# Designing a minibinder for an AraC effector-binding domain

The target is an AraC effector-binding domain-containing protein from *Desulfovibrio vulgaris*.

Target sequence: MNVRIEDMPDLRVACIHAPGPYATAAPQAWQELSAWMGHNQMLTFETLFVGVLGDTPCGLASESTGYDAGVSVPQHIEADGYVSVRIIAGGPCATIVHKGPHKTLAEVWASLYWEWLPASGRITREAPCVEVYLNAPDSTPDHELLTRLHLPLSPI

Starting binder sequence: MSRREREEEIERLFKGGSFESQLKLYWIVASYKATIDWIEENPGGGEAERLKRAKLEQKEREYAEKKPELVEIIKEYRRKKRENQ

Modelled complex:
């Protein structure tokens, strides 16, 4: 497992919550978020497309139903009747870039949280785990999808 | 045309488009950057890496039929990224 520890900046995210099973709820949340983006003219080449995980980063998160579809936004974009805005506090993160289908991400999260983290001697901090989707979801073969995982760590 | 002028041209093309067009351009550029970063961070040197580079070049050629000015700007980004290791 090729894990780095990097300082990440604060991330301001416009979010739509995806309740229930990921297979049905996540596509709907992304569709609604995309429509919102079209009305708000916020897209830049620096925009990050993210999944914000609610409880734990491993496969257990699907049992707790915690997933927000999100995009990073500049300071002038505010919450409205469609999106909430969350500030994900920056700081050190364990990061890894995974190549593969999104359905395999739960296994990567489990390895990062249950295997890497205990061996590292580090402790997590109070911040959500984040997935950053790095390449085109609709036109990239599943086995070529690239996702960066952020596991927030307490500073040393 | 200087590198800075090419980058400014990409921004003008981006801002001038519909949201659907902006999103397509965003993902083309993002996917290109992500592929280059992956290759650089995973330097096995092997056939798999050459195949990925060949696939990226094929995608650039396919897009060149539709937006040739953008392809030149993307190629310049790729070259600069390799030089800056």
């Amino acid at each position: 497992m090729n894990v780095r520890i990097e300082d990440m900046p604060d991330l301001r995210v416009a979010c739509i919550h995806a309740p229930g099973p990921y297979a049905t709820a996540a596509p709907q949340a992304w569709q609604e978020l995309s429509a919102w983006m079209g009305h708000n003219q916020m897209l830049t080449f620096e925009t990050l497309f993210v999944g914000v995980l609610g409880d734990t980063p491993c496969g257990l998160a699907s049992e707790s139903t915690g997933y927000d579809a999100g995009v990073s936004v500049p300071q002038h974009i505010e919450a409205d009747g469609y999106v909430s805005v969350r500030i994900i506090a920056g700081g050190p993160c364990a990061t890894i870039v995974h190549k593969g289908p999104h359905k395999t991400l739960a296994e990567v999260w489990a390895s990062l949280y249950w295997e890497w983290l205990p061996a590292s001697g580090r402790i997590t901090r109070e911040a959500p785990c984040v997935e950053v989707y790095l390449n085109a979801p609709d036109s990239t073969p599943d086995h070529e999808l690239l996702t960066r995982l952020h596991l927030p760590l307490s500073p040393i | 045309m200087s590198r800075r002028e090419r980058e400014e041209e990409i921004e003008r093309l981006f801002k001038g488009g519909s949201f659907e067009s902006q999103l397509k351009l965003y993902w083309i550029v993002a996917s290109y950057k992500a592929t280059i970063d992956w290759i650089e961070e995973n330097p096995g040197g092997g056939e798999a890496e050459r195949l990925k580079r060949a696939k990226l070049e094929q995608k650039e050629r396919e897009y060149a039929e539709k937006k040739p000015e953008l392809v030149e700007i993307i190629k310049e980004y790729r070259r600069k990224k390799r030089e800056n290791q």

All structures and binding effects described here are predicted by computation, not measured in a laboratory.

## Candidate 1

What do Glu8Arg and Glu9Leu do in the binder's first helix?

Computed binding stays about level, and the starting design remains the incumbent. Neither position has a steady contact with the target before or after, which may explain why removing two negative charges matters so little.

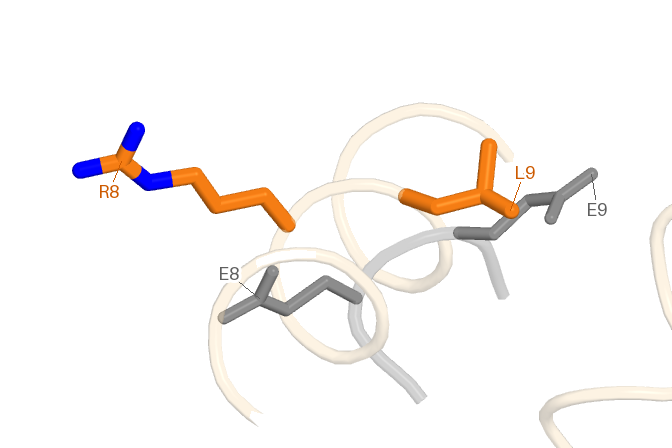
Glu8Arg and Glu9Leu, with old side chains gray and new ones orange; target residues, blue in these close-ups, are too distant to appear. Each close-up shows one of several predicted models, with close polar atoms joined by dashes; the description keeps to bonds found in a majority of the models.

## Candidate 2

How does the binder fare with Trp38Glu, Pro43Ala and Glu76Asp?

The calculation has no real preference, so the incumbent stays. In the second helix, Trp38 lies against the target's Val97, Lys99 and Leu146. Glutamate keeps only Lys99 but forms a salt bridge with it, plausibly trading nonpolar contact for charge attraction. The other substitutions lie off the interface.

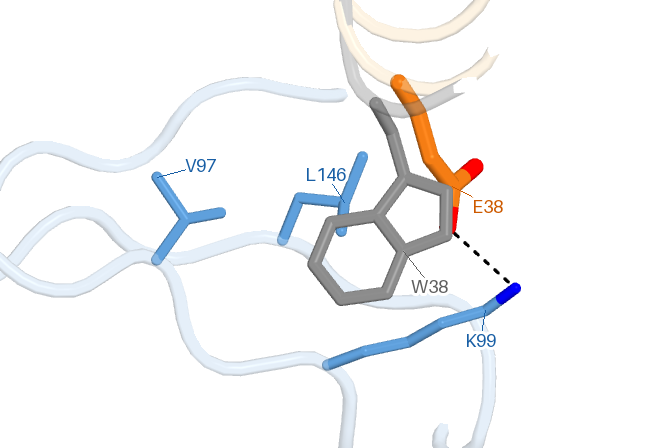
Trp38Glu beside the target's Val97, Lys99 and Leu146.

## Candidate 3

What follows from pairing Phe14Gln with Ala34Arg?

Computed binding goes down, and the pair is dropped. Phe14, in the first helix, covers the target's Leu43, Thr44 and Phe45, whereas polar glutamine only grazes target Gln31. Ala34, in the second helix, touches target Leu134; arginine hydrogen-bonds to that residue's backbone and reaches Leu146. The binder shifts, and its Ser31 loses hold of target Asn135 and Ala136. Either the lost ring or the added bulk could be responsible.

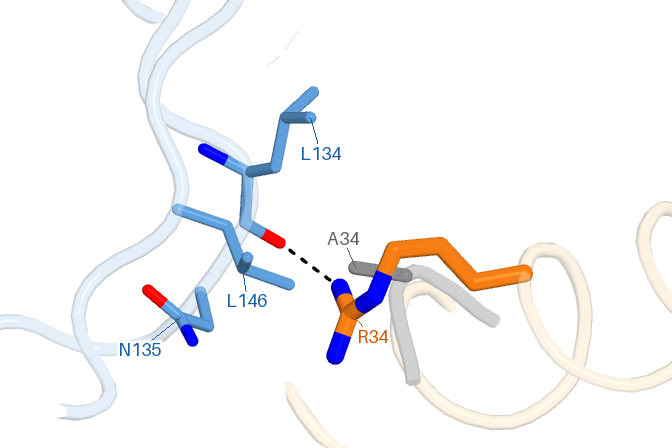
Ala34Arg with the target's Leu134, Asn135 and Leu146.

## Candidate 4

How does the model respond to Phe14Val and Trp27Phe?

This candidate is far less likely to bind, by the model, which cannot place it reliably. The incumbent's Trp27, in the second helix, spans the target's Phe49, Tyr133, Asn135, Ala136 and Pro137. Both substitutions stay hydrophobic but shrink, suggesting that size and shape matter at one or both sites. Neither is kept.

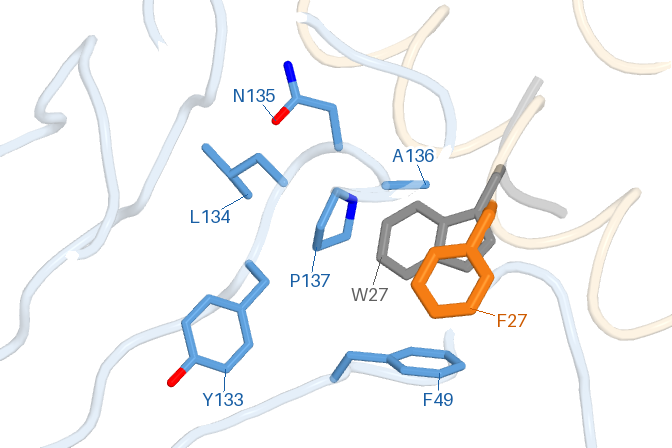
Trp27Phe among the target's Phe49 and Tyr133 through Pro137.

## Candidate 5

What happens with Phe19Tyr and Tyr26Glu in the second helix?

The calculation strongly disfavors them, finding no dependable binding arrangement, and the incumbent stands. Phe19 normally meets the target's Met37, Gly38 and Leu43. Tyr26 rests against target Leu43, Phe45, Thr47 and Phe49 and hydrogen-bonds to the Thr47 backbone. A charged glutamate in those greasy surroundings is the likelier culprit, though the extra hydroxyl at position 19 may contribute.

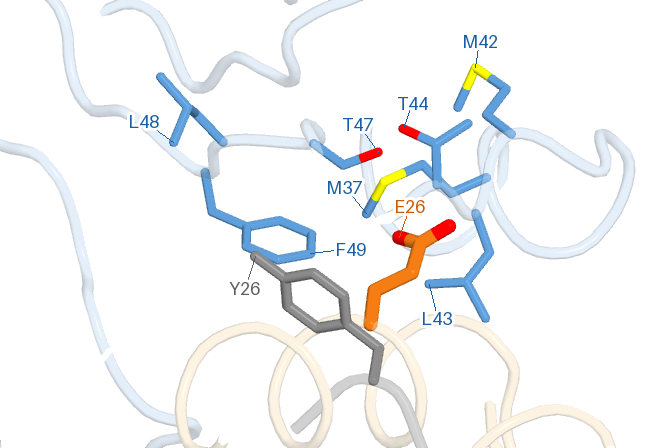
Tyr26Glu near the target's Leu43, Thr47 and Phe49.

## Candidate 6

What comes of Pro43Phe in a binder loop and Tyr63His in the third helix?

Computed binding goes up, making this the new incumbent. Neither position touches the target steadily in either form. Elsewhere, binder Leu25 gains contact with target Phe45, and binder Lys52 no longer sits near the like-charged target Lys99. Each of those shifts also appears in an earlier candidate that makes no headway, so the contacts do not explain the gain.

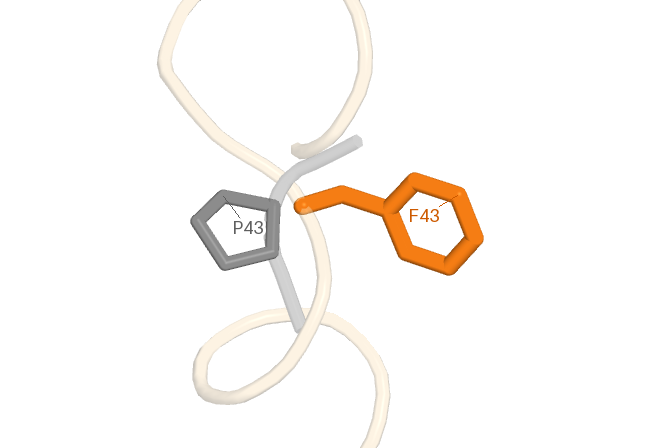
Pro43Phe, with no target residue near enough to draw.

## Candidate 7

What is the effect of Ser31Asp with Ala34Lys in the second helix?

Computed binding falls sharply, with no trustworthy model of the complex, and both are discarded. The incumbent's Ser31 touches target Asn135 and hydrogen-bonds to the Ala136 backbone, while its Ala34 sits against target Leu134. Larger, charged side chains may fit poorly so close to this loop. Aspartate also lacks serine's ability to donate a hydrogen bond.

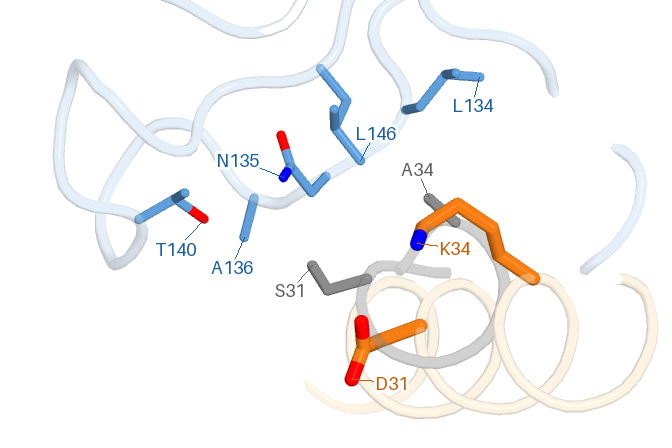
Ser31Asp and Ala34Lys beside the target's Leu134, Asn135 and Ala136.

## Candidate 8

How do Phe19Ile, Leu23Ile and Tyr26Phe work together?

They are heavily disfavored by the calculation and are not retained; the binder's position becomes uncertain. In the incumbent, Leu23 nestles against the target's Leu43 and Phe49. Isoleucine branches nearer the backbone and may fit differently there or in place of the Phe19 ring. Phe26 lacks the hydroxyl that presumably bonds to target Thr47. The separate costs cannot be untangled.

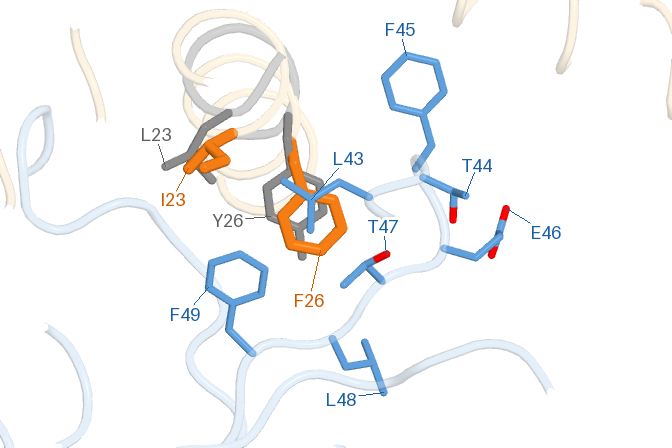
Tyr26Phe and Leu23Ile with the target's Leu43 through Phe49.

## Candidate 9

What if the binder carries Tyr26Leu and Trp27His?

By the model, it is much less likely to bind, and the incumbent holds. No convincing docked structure emerges. The original rings both touch target Phe49 and between them link the target's Leu43–Thr47 and Tyr133–Pro137 stretches. Leucine and the smaller, more polar histidine probably cannot cover the same surface.

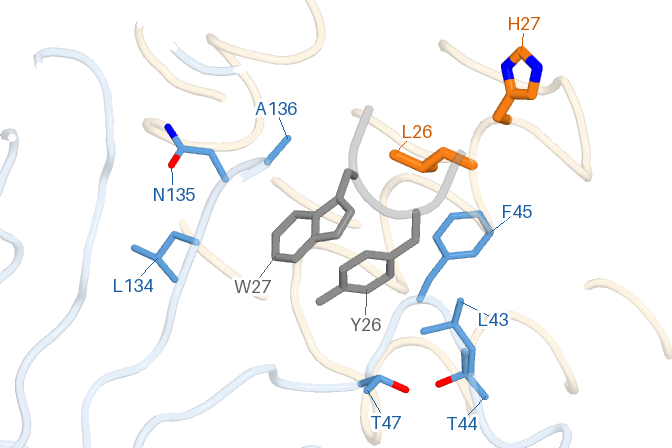
Tyr26Leu and Trp27His laid onto the earlier design's pose, near the target's Leu43, Phe45, Thr47 and Leu134 through Ala136.

## Candidate 10

Where does Trp38Glu lead when combined with Lys59Phe in the third helix?

The pair is favored by the calculation and joins the incumbent. Glu38 gives up tryptophan's contact with target Leu146 and again forms a salt bridge with Lys99. Position 59 stays off the interface, while binder Ile73 gains contact with target Phe45 as Leu25 loses it. Trp38Glu brings no net gain in candidate 2, so the salt bridge cannot simply take the credit.

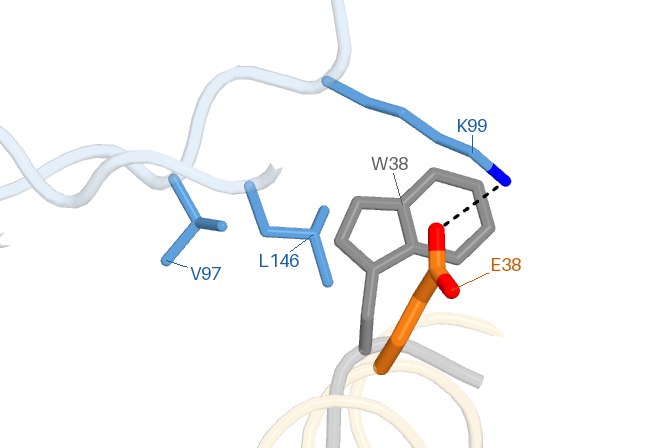
Trp38Glu alongside the target's Val97, Lys99 and Leu146.

## Candidate 11

What results from Glu9Leu plus the loop substitutions Gly17Met and Lys67Tyr?

The binder becomes more likely to bind, by the model, and all three are carried forward. None contacts the target steadily. However, binder Ile10 and Leu13 now meet target Phe45, and binder Lys33 hydrogen-bonds to its backbone, while contacts from binder Phe14, Leu23 and Ser31 thin out. Closer enclosure of Phe45 may be an indirect benefit, though no single substitution can be credited.

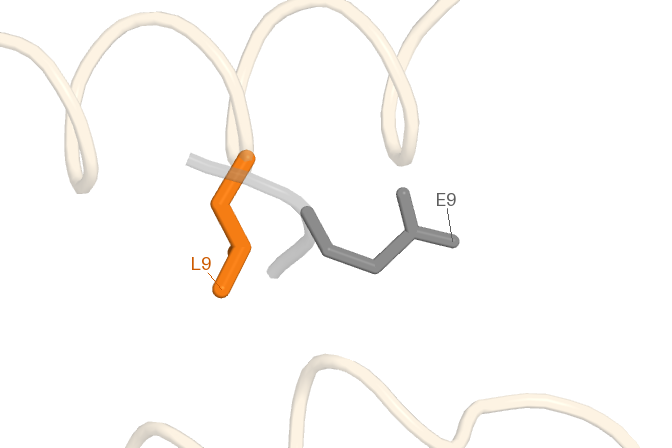
Glu9Leu, with the target too far away to be shown.

## Candidate 12

How does Tyr26Met fare alongside Ile73Leu in the fourth helix?

Computed binding declines, leaving the incumbent in place. Leu73 touches target Phe45 just as isoleucine does. Met26 retains target Phe45 and Phe49 but loses Leu43 and Thr47, including the backbone hydrogen bond. Binder Lys33 also loses its bond to Phe45. Flexible methionine appears to be only a partial stand-in for tyrosine.

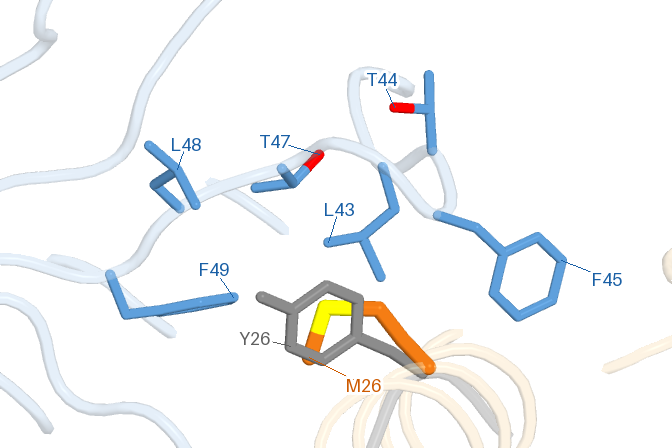
Tyr26Met with the target's Leu43, Phe45, Thr47 and Phe49.

## Candidate 13

What do Ile10Arg and Glu38Ser bring?

Computed binding is essentially unchanged, and so is the incumbent. Arg10 keeps isoleucine's contact with target Phe45 and adds Thr44, perhaps through the nonpolar stem of its side chain. Ser38 loses the salt bridge with target Lys99 and touches nothing steadily. Either that bridge is worth little or the arginine makes up for it.

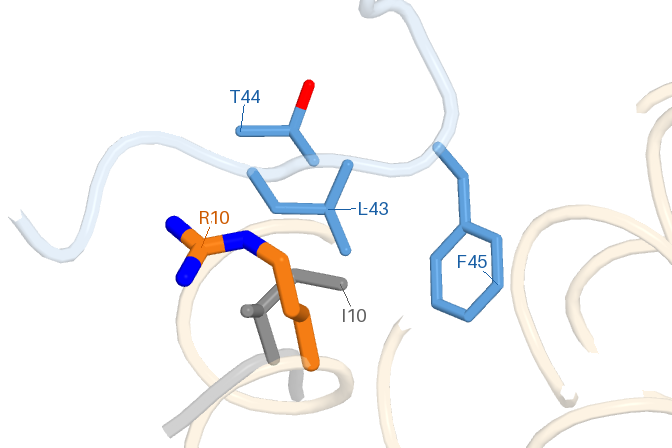
Ile10Arg next to the target's Leu43, Thr44 and Phe45.

## Candidate 14

What is the outcome of Arg6Lys with Ala34Ile?

The calculation disfavors this pair by a wide margin, and it is set aside. In the first helix, the incumbent's Arg6 forms a salt bridge with target Glu46, which lysine loses despite its matching charge. Ile34 extends beyond target Leu134 to Asn135 and Leu146, yet binder Ile10 and Leu13 lose target Phe45, and binder Trp27 loses target Tyr133. Bulk at position 34 may pry the interface apart, though the missing bridge could also matter.

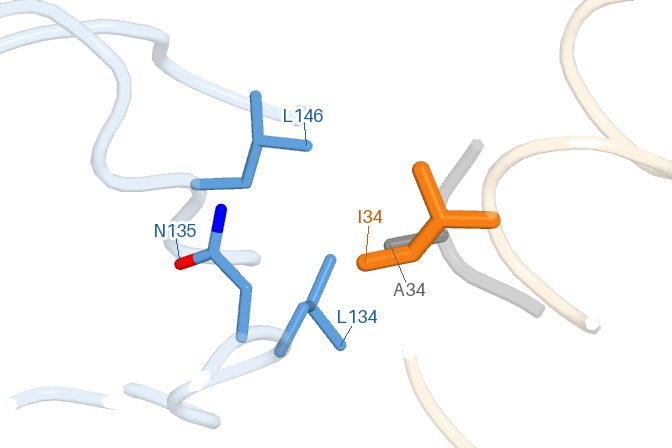
Ala34Ile against the target's Leu134, Asn135 and Leu146.

## Candidate 15

How is the binder affected by Thr35Asn in the second helix and Gly45Pro in a loop?

It is less likely to bind, by the model, so neither is adopted. Neither position has a steady target contact, but binder Leu13 and Lys33 lose target Phe45, and binder Phe19 loses target Leu43. Proline restricts the backbone and asparagine suits helices poorly, so a disturbed fold is possible, although the contacts do not reveal the cause.

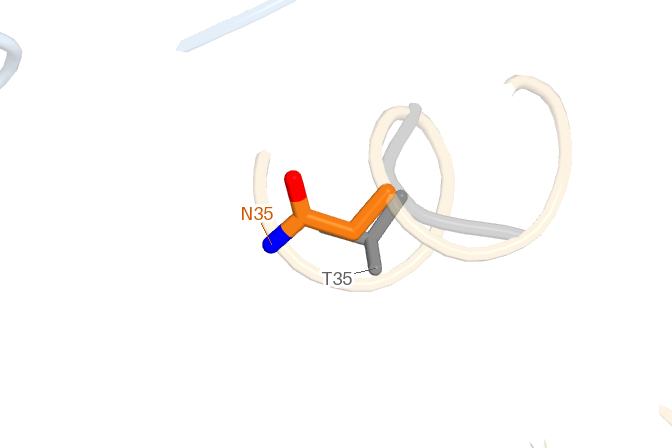
Thr35Asn, with no target residue within drawing range.

## What the target wants

Candidate 11 is the best design overall and is far more likely to bind than the start, by the model. It carries Glu9Leu, Gly17Met, Trp38Glu, Pro43Phe, Lys59Phe, Tyr63His and Lys67Tyr.

Final binder sequence: MSRREREELIERLFKGMSFESQLKLYWIVASYKATIDEIEENFGGGEAERLKRAKLEQFEREHAEKYPELVEIIKEYRRKKRENQ

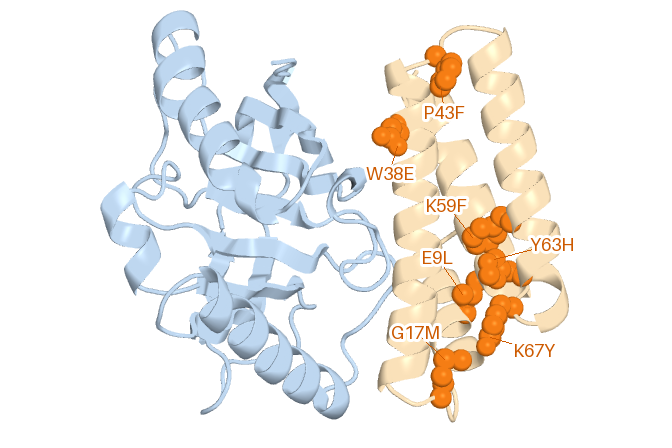
The final complex, with the target pale blue, the binder pale orange and side chains that differ from the start as orange spheres.

The predictions favor an aromatic center: binder Tyr26 for nonpolar contact and a hydrogen bond to the target's Thr47 backbone, and Trp27 to reach from target Phe49 to the Tyr133–Pro137 stretch. They also favor keeping binder Phe14, Phe19 and Leu23 over the patch formed by target Met37, Leu43, Phe45 and Phe49. In the final model, binder Ile10, Leu13, Leu25, Val29, Leu70 and Ile73 add a hydrophobic surround for target Phe45, whose backbone bonds to binder Lys33.

Beside target Leu134 through Ala136, the predictions favor small residues, namely binder Ser31 and Ala34. At the edges, binder Arg6, Glu38 and Glu41 pair with target Glu46, Lys99 and Arg4, respectively, though position 38 appears tolerant of change.

The calculations argue against shrinking the aromatic side chains at binder positions 14, 19, 26 and 27, putting charge at 26 or 31, or enlarging 34. Because substitutions always come in groups here, these preferences are inferences. Positions off the interface also deserve attention, since every retained substitution except Trp38Glu lies there.